# Mutating a minibinder against a DUF458 domain-containing protein

Target, a DUF458 domain-containing protein (possibly a single domain of it): MFILIFKDIKGNRIDPLLHTSSLLKIHPQLKIYIGSDSQNLGKKTVYCTVIAYRFGNKGVHYIFNKKSQLLITDIWNRLWHEAELSLDTAVWLNEKLKVKIEIDMDYNYDETHKSFKLISAAKGWANSLGYKVNIKPQIQVATRAADYNCK

Starting binder, 68 residues: SLKEEIERLAKEVRELIKEGKLSEEERKSFLNFMEVYEYMKERGLITDRNERFLIRFMRYLIKKYRNQ

Here is the predicted structure of the unmutated complex.
């Protein structure tokens, strides 16, 4: 069962299934991006997950989930959970609506560090499911919004 | 236990690899997840969340290629 609660920037609770379905009826060529980001603030880690909708050249609209949990100081678990949030959201939305989704992964990583292997593994799973994955230097739509909303 | 389930599923995914069923990308993804899993396990960093996520990945691969 998918339990993330999404809101628009005005704070209204948004049902992602109804919202996405409605937008697709009006804009069949709508591009959908999903991404997550996190920040440690005091004794808590804040995660933000975004579903972003791009309407050609007309702009970007998004809805987001923001939640706090006990502090995670370990980079491995922070990155692992970011990937989980994005993949779970994408799988859930695609499973219900059969829509094409791109996933943004905005990770600075060092190829010699094992965290790079985690990111590469998550990317490989997303690609296997049929999602295009955008990593730097590719343009980051959803993760930029997620970063803004974690603060 | 989650660790016993991971061992069982990983064995089955390795059989899929031997049969040539996984794509190159899927094979690399599985091997990278297992390497990270073992590294984190050795250091006491693995959580139930990590293990449930890995189990879902392996079950996905098995279902995709065993049609179950």
């Amino acid at each position: 069962m998918f339990i993330l609660i999404f809101k628009d920037i005005k704070g209204n609770r948004i049902d992602p299934l109804l919202h996405t379905s409605s937008l697709l009826k009006i804009h069949p060529q709508l591009k959908i991006y999903i991404g997550s980001d996190s920040q440690n603030l005091g004794k808590k880690t804040v995660y933000c997950t975004v579903i972003a909708y791009r309407f050609g050249n007309k702009g970007v609209h998004y809805i987001f989930n923001k939640k706090s949990q006990l502090l995670i100081t370990d980079i491995w678990n922070r990155l692992w959970h970011e990937a989980e949030l994005s993949l779970d959201t994408a799988v859930w939305l695609n499973e219900k609506l059969k829509v094409k989704i791109e996933i943004d992964m905005d990770y600075n990583y060092d190829e010699t560090h094992k965290s790079f292997k985690l990111i590469s593994a998550a990317k490989g799973w997303a690609n296997s499911l049929g999602y295009k994955v955008n990593i730097k230097p590719q343009i980051q739509v959803a993760t930029r919004a997620a970063d803004y909303n974690c603060k | 236990s989650l660790k016993e389930e991971i061992e069982r599923l990983a064995k089955e995914v390795r059989e899929l690899i031997k049969e040539g069923k996984l794509s190159e990308e899927e094979r690399k993804s599985f091997l990278n997840f297992m390497e990270v899993y073992e590294y984190m396990k050795e250091r006491g960093l693995i959580t139930d969340r990590n293990e449930r996520f890995l189990i879902r990945f392996m079950r996905y691969l098995i279902k995709k290629y065993r049609n179950q």

The site is a mostly helical face of the target, where Trp76, Trp80 and Trp125 lie among polar residues such as Glu84, Lys117 and Ser128. The binder meets it with helices 2 and 3 and a loop. Below, numbers up to 68 denote binder residues, and higher ones denote target residues.

All structures and binding outcomes here are computed, and none has been checked by experiment. Each candidate is built from, and compared with, the best design so far, called the reference.

## Helix 2 and its neighbours

With p.Lys28Gln + p.Tyr39His, predicted affinity rises, and this candidate becomes the reference. Both positions are in helix 2. Neither residue at 28 has a lasting contact with the target, while His39 rests against target Trp76 and Lys114 as tyrosine does. These contacts do not explain the gain or show which mutation supplies it.

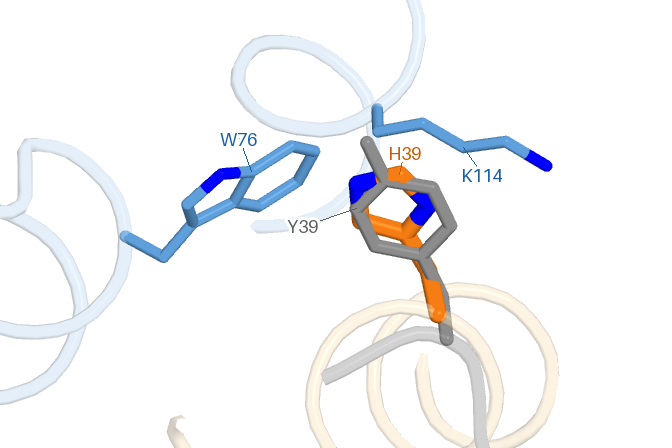
Close-up of p.Tyr39His beside target Trp76 and Lys114, with the old side chain gray, the new one orange and target residues blue. In every panel, a dashed line is a polar contact in that particular model; the discussion ignores those that don't recur across predictions.

The candidate p.Glu25Asn is less likely to bind, by the model. In helix 2, Glu25 forms a salt bridge with target Lys123, lies against Gly124 and hydrogen-bonds to Asn127. The shorter, neutral asparagine sustains none of this, suggesting that reach and negative charge matter here.

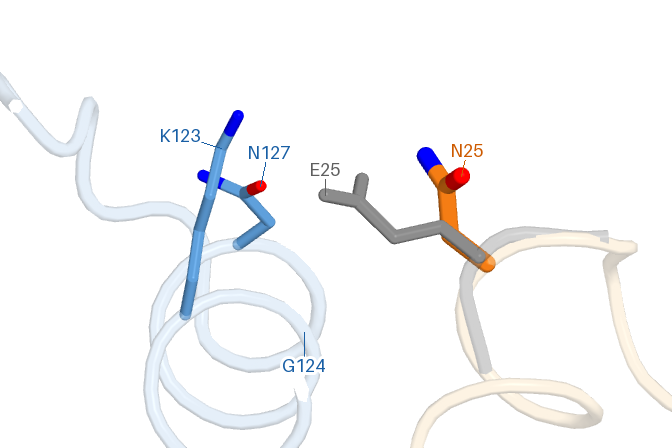
Position 25 in p.Glu25Asn, with target Lys123, Gly124 and Asn127.

Predicted affinity falls with p.Phe57Glu, in helix 3. Both side chains touch target Trp125, and glutamate adds a hydrogen bond to it, but the Glu25 salt bridge and hydrogen bonds to Ser128 disappear. The new bond may not repay the cost of placing a charge against an aromatic surface.

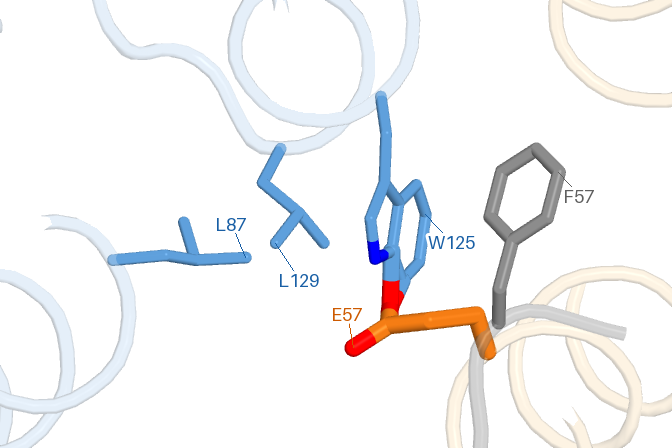
Close-up of p.Phe57Glu near target Leu87, Trp125 and Leu129.

For p.Glu25Arg + p.Leu45Phe, predicted affinity falls steeply, and the model cannot place the binder reliably. In the reference, loop residue Leu45 touches target Asp74 and hydrogen-bonds through its backbone to Asn77. Arginine could repel Lys123 and phenylalanine could crowd the loop, but their effects cannot be separated.

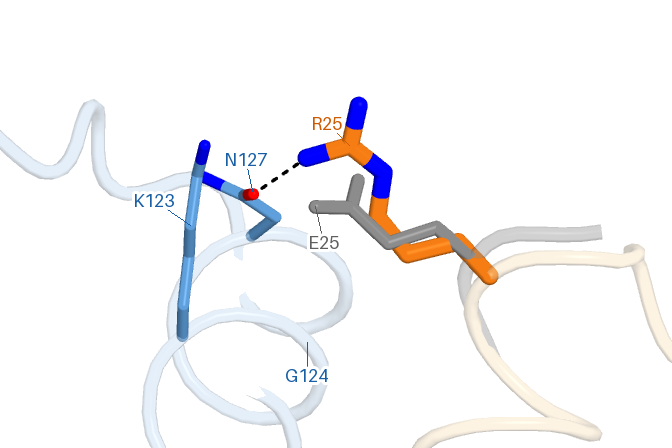
The p.Glu25Arg mutation, shown with target Lys123, Gly124 and Asn127.

Combining p.Glu25Thr + p.Arg49Asn makes binding less likely, by the model. Thr25 retains only the contact with target Gly124. In helix 3, Arg49 lies against His81 and pairs with Glu84, whereas asparagine only grazes Glu84. Either lost charge pair could contribute.

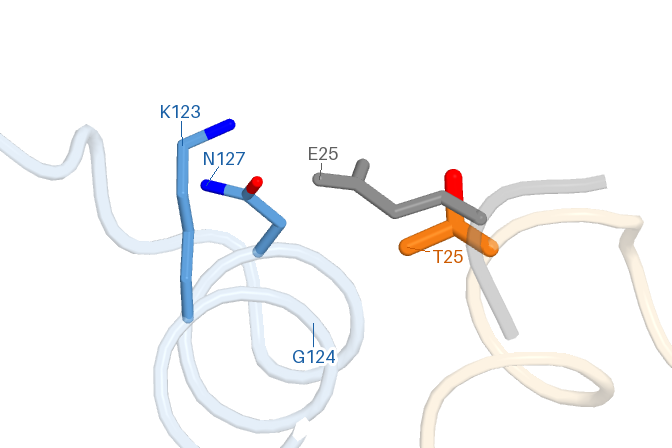
Target Lys123, Gly124 and Asn127 around p.Glu25Thr.

The pair p.Glu25Leu + p.Val36Lys is far less likely to bind, by the model, which finds no dependable arrangement for the complex. Leucine cannot supply Glu25's polar bonds. Val36, in helix 2, nestles among target Trp76, Trp80, Lys117 and Leu118, where lysine would plausibly bury a charge. Either mutation could be responsible, and the first candidate remains the reference.

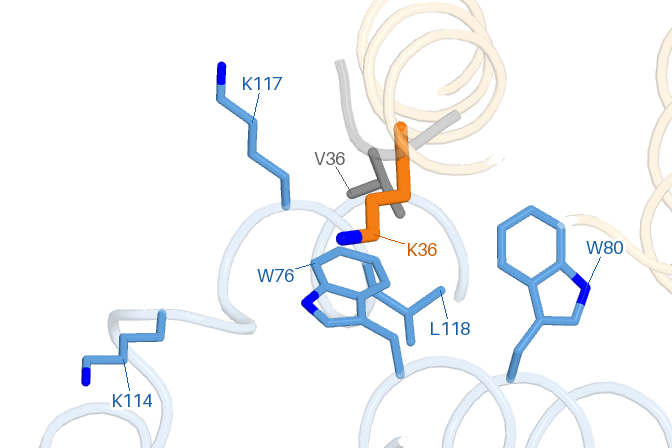
Close-up of p.Val36Lys among target Trp76, Trp80, Lys114, Lys117 and Leu118.

## Around target Trp80 and Trp125

Introducing p.Asn50Phe in helix 3 lowers predicted affinity. Phenylalanine keeps asparagine's contact with target Trp80 but cannot hydrogen-bond to Asn77. The binder also repositions: Ser29 and Asn32 engage Ser120 and His39 bonds to Asp74, while Glu25 leaves Gly124 and Asn127. The gains apparently fail to cover the losses.

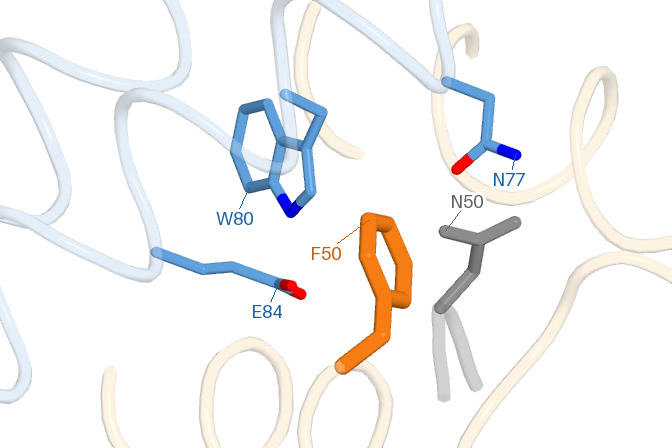
Position 50 in p.Asn50Phe, with target Asn77, Trp80 and Glu84.

With p.Phe33Leu, the binder is less likely to bind, by the model. From helix 2, Phe33 reaches target Trp80, Leu118, Ala121, Ala122 and Trp125. Leucine retains only Trp80 and Ala121, and new polar bonds from Arg49 and Asn50 do not compensate. This hydrophobic patch seems to need a broad ring.

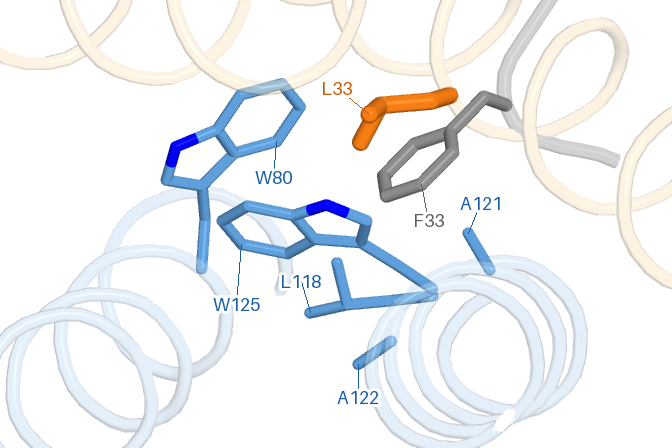
Target Trp80, Leu118, Ala121, Ala122 and Trp125 around p.Phe33Leu.

Predicted affinity rises with p.Asn50Phe + p.Arg56His, which becomes the reference. Phe50 again lies against target Trp80, and the binder repositions much as before. In helix 3, position 56 trades arginine's Asp88 salt bridge and Trp125 contact for a histidine that hydrogen-bonds to Ser128 and touches Leu129.

Since p.Asn50Phe alone lowers predicted affinity, His56 makes the difference in this background, perhaps by securing the new orientation. Its effect without Phe50 is untested.

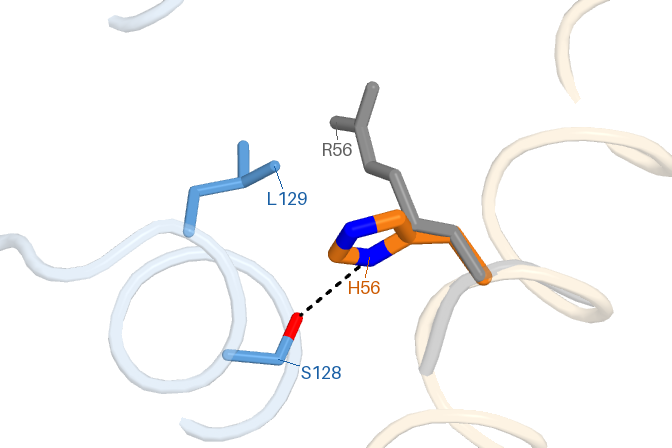
Close-up of p.Arg56His with target Ser128 and Leu129, the old binder overlaid on the new pose.

The mutation p.Phe53Gln raises predicted affinity sharply and is carried forward. In helix 3, Phe53 lies against target Trp80, Glu84 and Trp125. Glutamine still touches Glu84 and Trp125, and adds hydrogen bonds to Trp80 and Glu84. Its amide can both donate and accept such bonds, so it probably satisfies polar groups that phenylalanine merely covers.

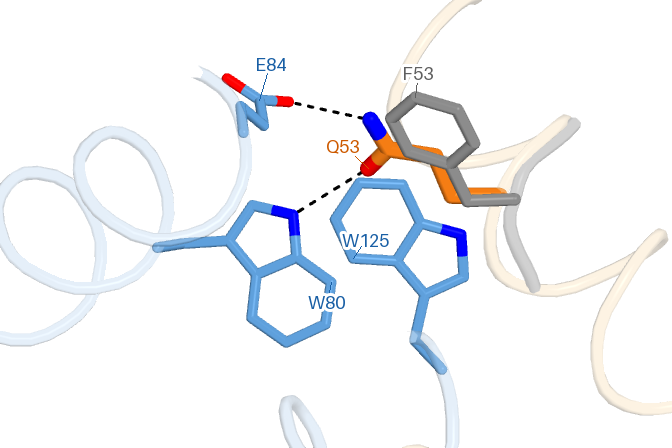
The p.Phe53Gln mutation amid target Trp80, Glu84 and Trp125.

## Along helices 2 and 3

Predicted affinity holds about level with p.Ser29Ala + p.Arg49Glu, so the reference stands. In helix 2, Ala29 gives up serine's hydrogen bond to the backbone of target Ser120. Glu49 loses arginine's salt bridges to Glu84 and Asp88 and only skims Glu84. These bonds appear dispensable in this orientation, though the two effects could offset each other.

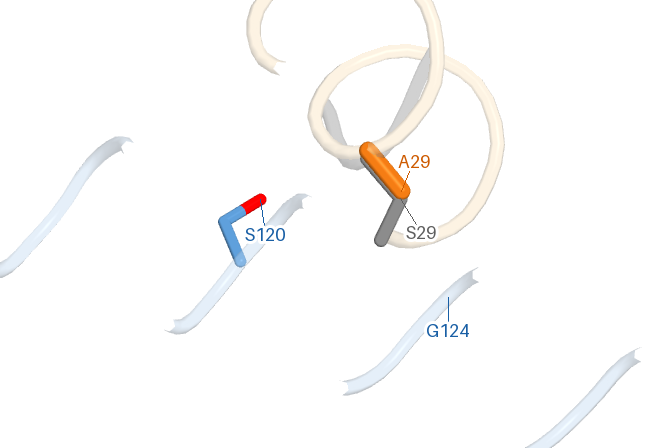
Close-up of p.Ser29Ala beside target Ser120 and Gly124.

By the model, p.Val36Tyr + p.Phe57Ser is less likely to bind. Tyr36 keeps valine's contacts with target Trp76 and Leu118, adding Trp80 and a hydrogen bond to the Trp76 backbone, but Met40 loses Trp76. Ser57 only brushes Gly124, which phenylalanine covers. Crowding at 36 or lost hydrophobic cover at 57 could explain the fall.

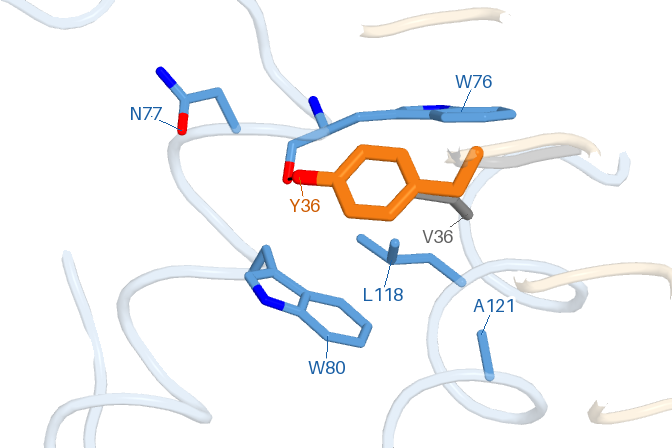
Position 36 in p.Val36Tyr, with target Trp76, Asn77, Trp80, Leu118 and Ala121.

The candidate p.Ser29Met + p.Phe33Tyr is about as likely to bind as the reference, by the model, and is set aside. Met29 exchanges the bond to target Ser120 for contact with Lys123 and Gly124. Tyr33 preserves phenylalanine's contacts with Trp80, Ala121 and Trp125, consistent with a preference for an aromatic ring.

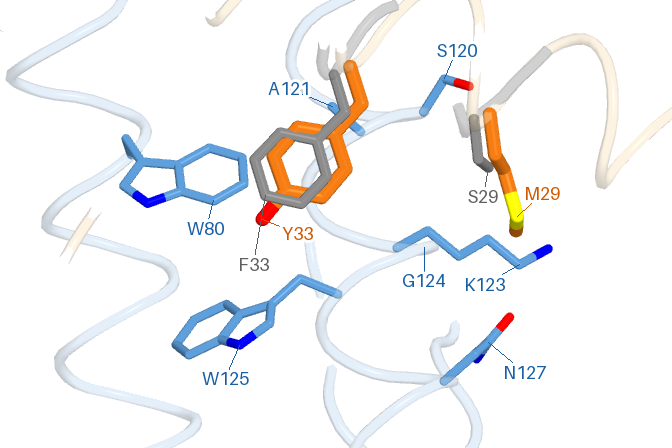
Close-up of p.Ser29Met + p.Phe33Tyr with target Trp80, Ser120, Ala121, Lys123, Gly124, Trp125 and Asn127.

After p.Asn32Asp, in helix 2, predicted affinity is essentially unchanged, and Asn32 stays. Both residues touch target Lys117 and hydrogen-bond to Ser120. The added charge forms no salt bridge with Lys117, which may be why it brings no gain.

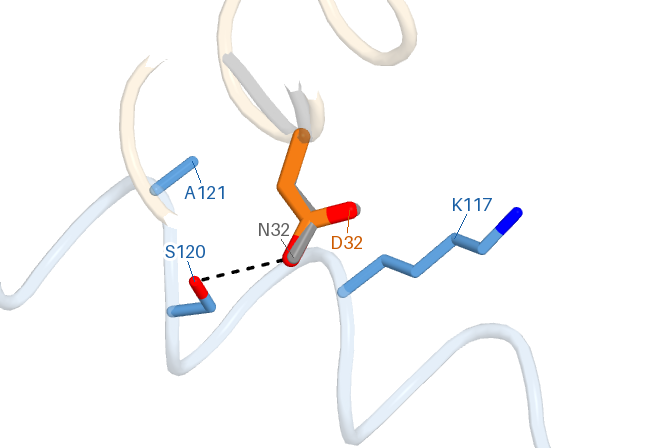
Target Lys117, Ser120 and Ala121 around p.Asn32Asp.

The pair p.Arg43Tyr + p.Phe50Leu leaves predicted affinity much the same and is not kept. In helix 2, tyrosine reduces Arg43's salt bridge with target Asp74 to a glancing contact. Leu50 meets Trp80 as phenylalanine does, suggesting that an aromatic ring is optional there.

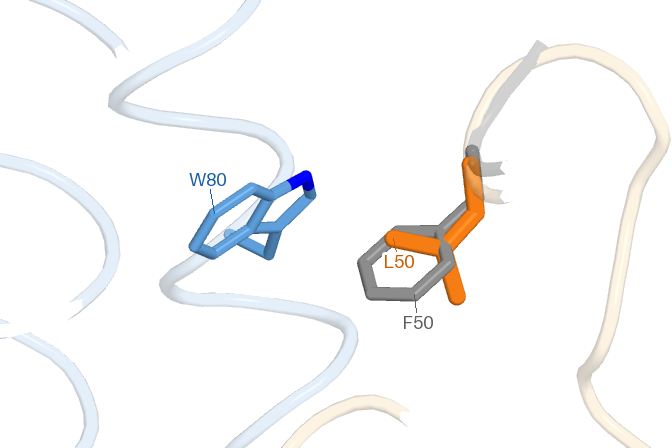
Close-up of p.Phe50Leu against target Trp80.

With p.Phe57Val, binding is about equally likely, by the model, and the reference is retained. Valine touches target Trp125 in place of phenylalanine's contact with Gly124. Since the candidates carrying glutamate or serine here lose predicted affinity, hydrophobic character may matter more than size.

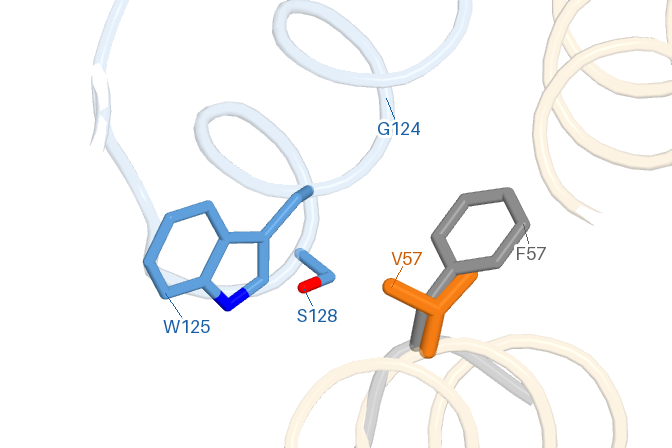
The p.Phe57Val mutation near target Gly124, Trp125 and Ser128.

Predicted affinity shows no clear change with p.Ser29Ala + p.Met40Leu, which is not adopted. Alanine again forfeits the bond to target Ser120. In helix 2, Leu40 keeps methionine's contact with Asn77 but loses Trp76, and the Arg43 salt bridge to Asp74 lapses. This edge of the interface seems tolerant.

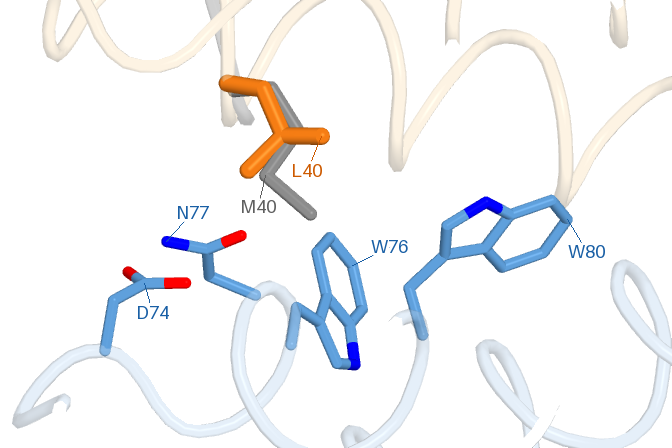
Position 40 in p.Met40Leu, with target Asp74, Trp76, Asn77 and Trp80.

## The whole interface

The best design carries p.Lys28Gln + p.Tyr39His + p.Asn50Phe + p.Phe53Gln + p.Arg56His. Its interface is modelled with confidence, and its predicted affinity is far above that of the starting binder.

Its sequence: SLKEEIERLAKEVRELIKEGKLSEEERQSFLNFMEVYEHMKERGLITDRFERQLIHFMRYLIKKYRNQ

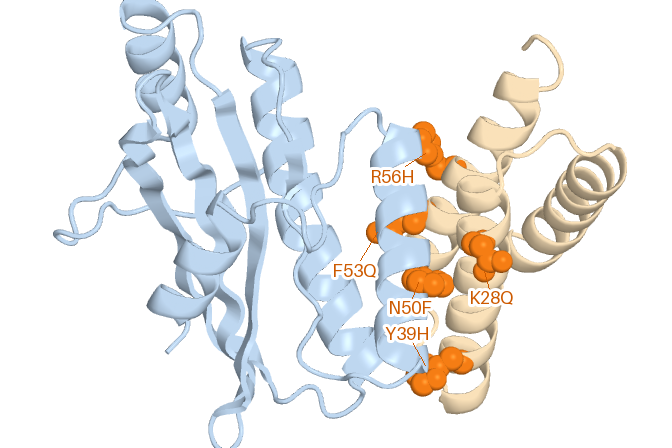
The final complex, with the target pale blue, the binder pale orange and side chains that differ from the start as orange spheres.

## What the target wants from a binder

The predictions favor a hydrophobic centre with well-placed polar partners. On binder helix 2, that means an aromatic residue at 33 against target Trp80, Ala121 and Trp125, and glutamate at 25 facing Lys123. A compact hydrophobic residue appears to suit 36, beside Trp76 and Leu118, although its replacements are only tested in pairs.

On helix 3, the clearest preference is for glutamine at 53, hydrogen-bonding to target Trp80 and Glu84. The model also favors a hydrophobic residue at 50 together with histidine at 56, which reaches Ser128 and Leu129, and a nonpolar side chain at 57. In this arrangement, binder positions 29, 32, 40, 43 and 49 appear more forgiving.

The predictions argue against removing Glu25, shrinking Phe33 to leucine, introducing Phe50 without His56, or placing charge at 57 and probably at 36.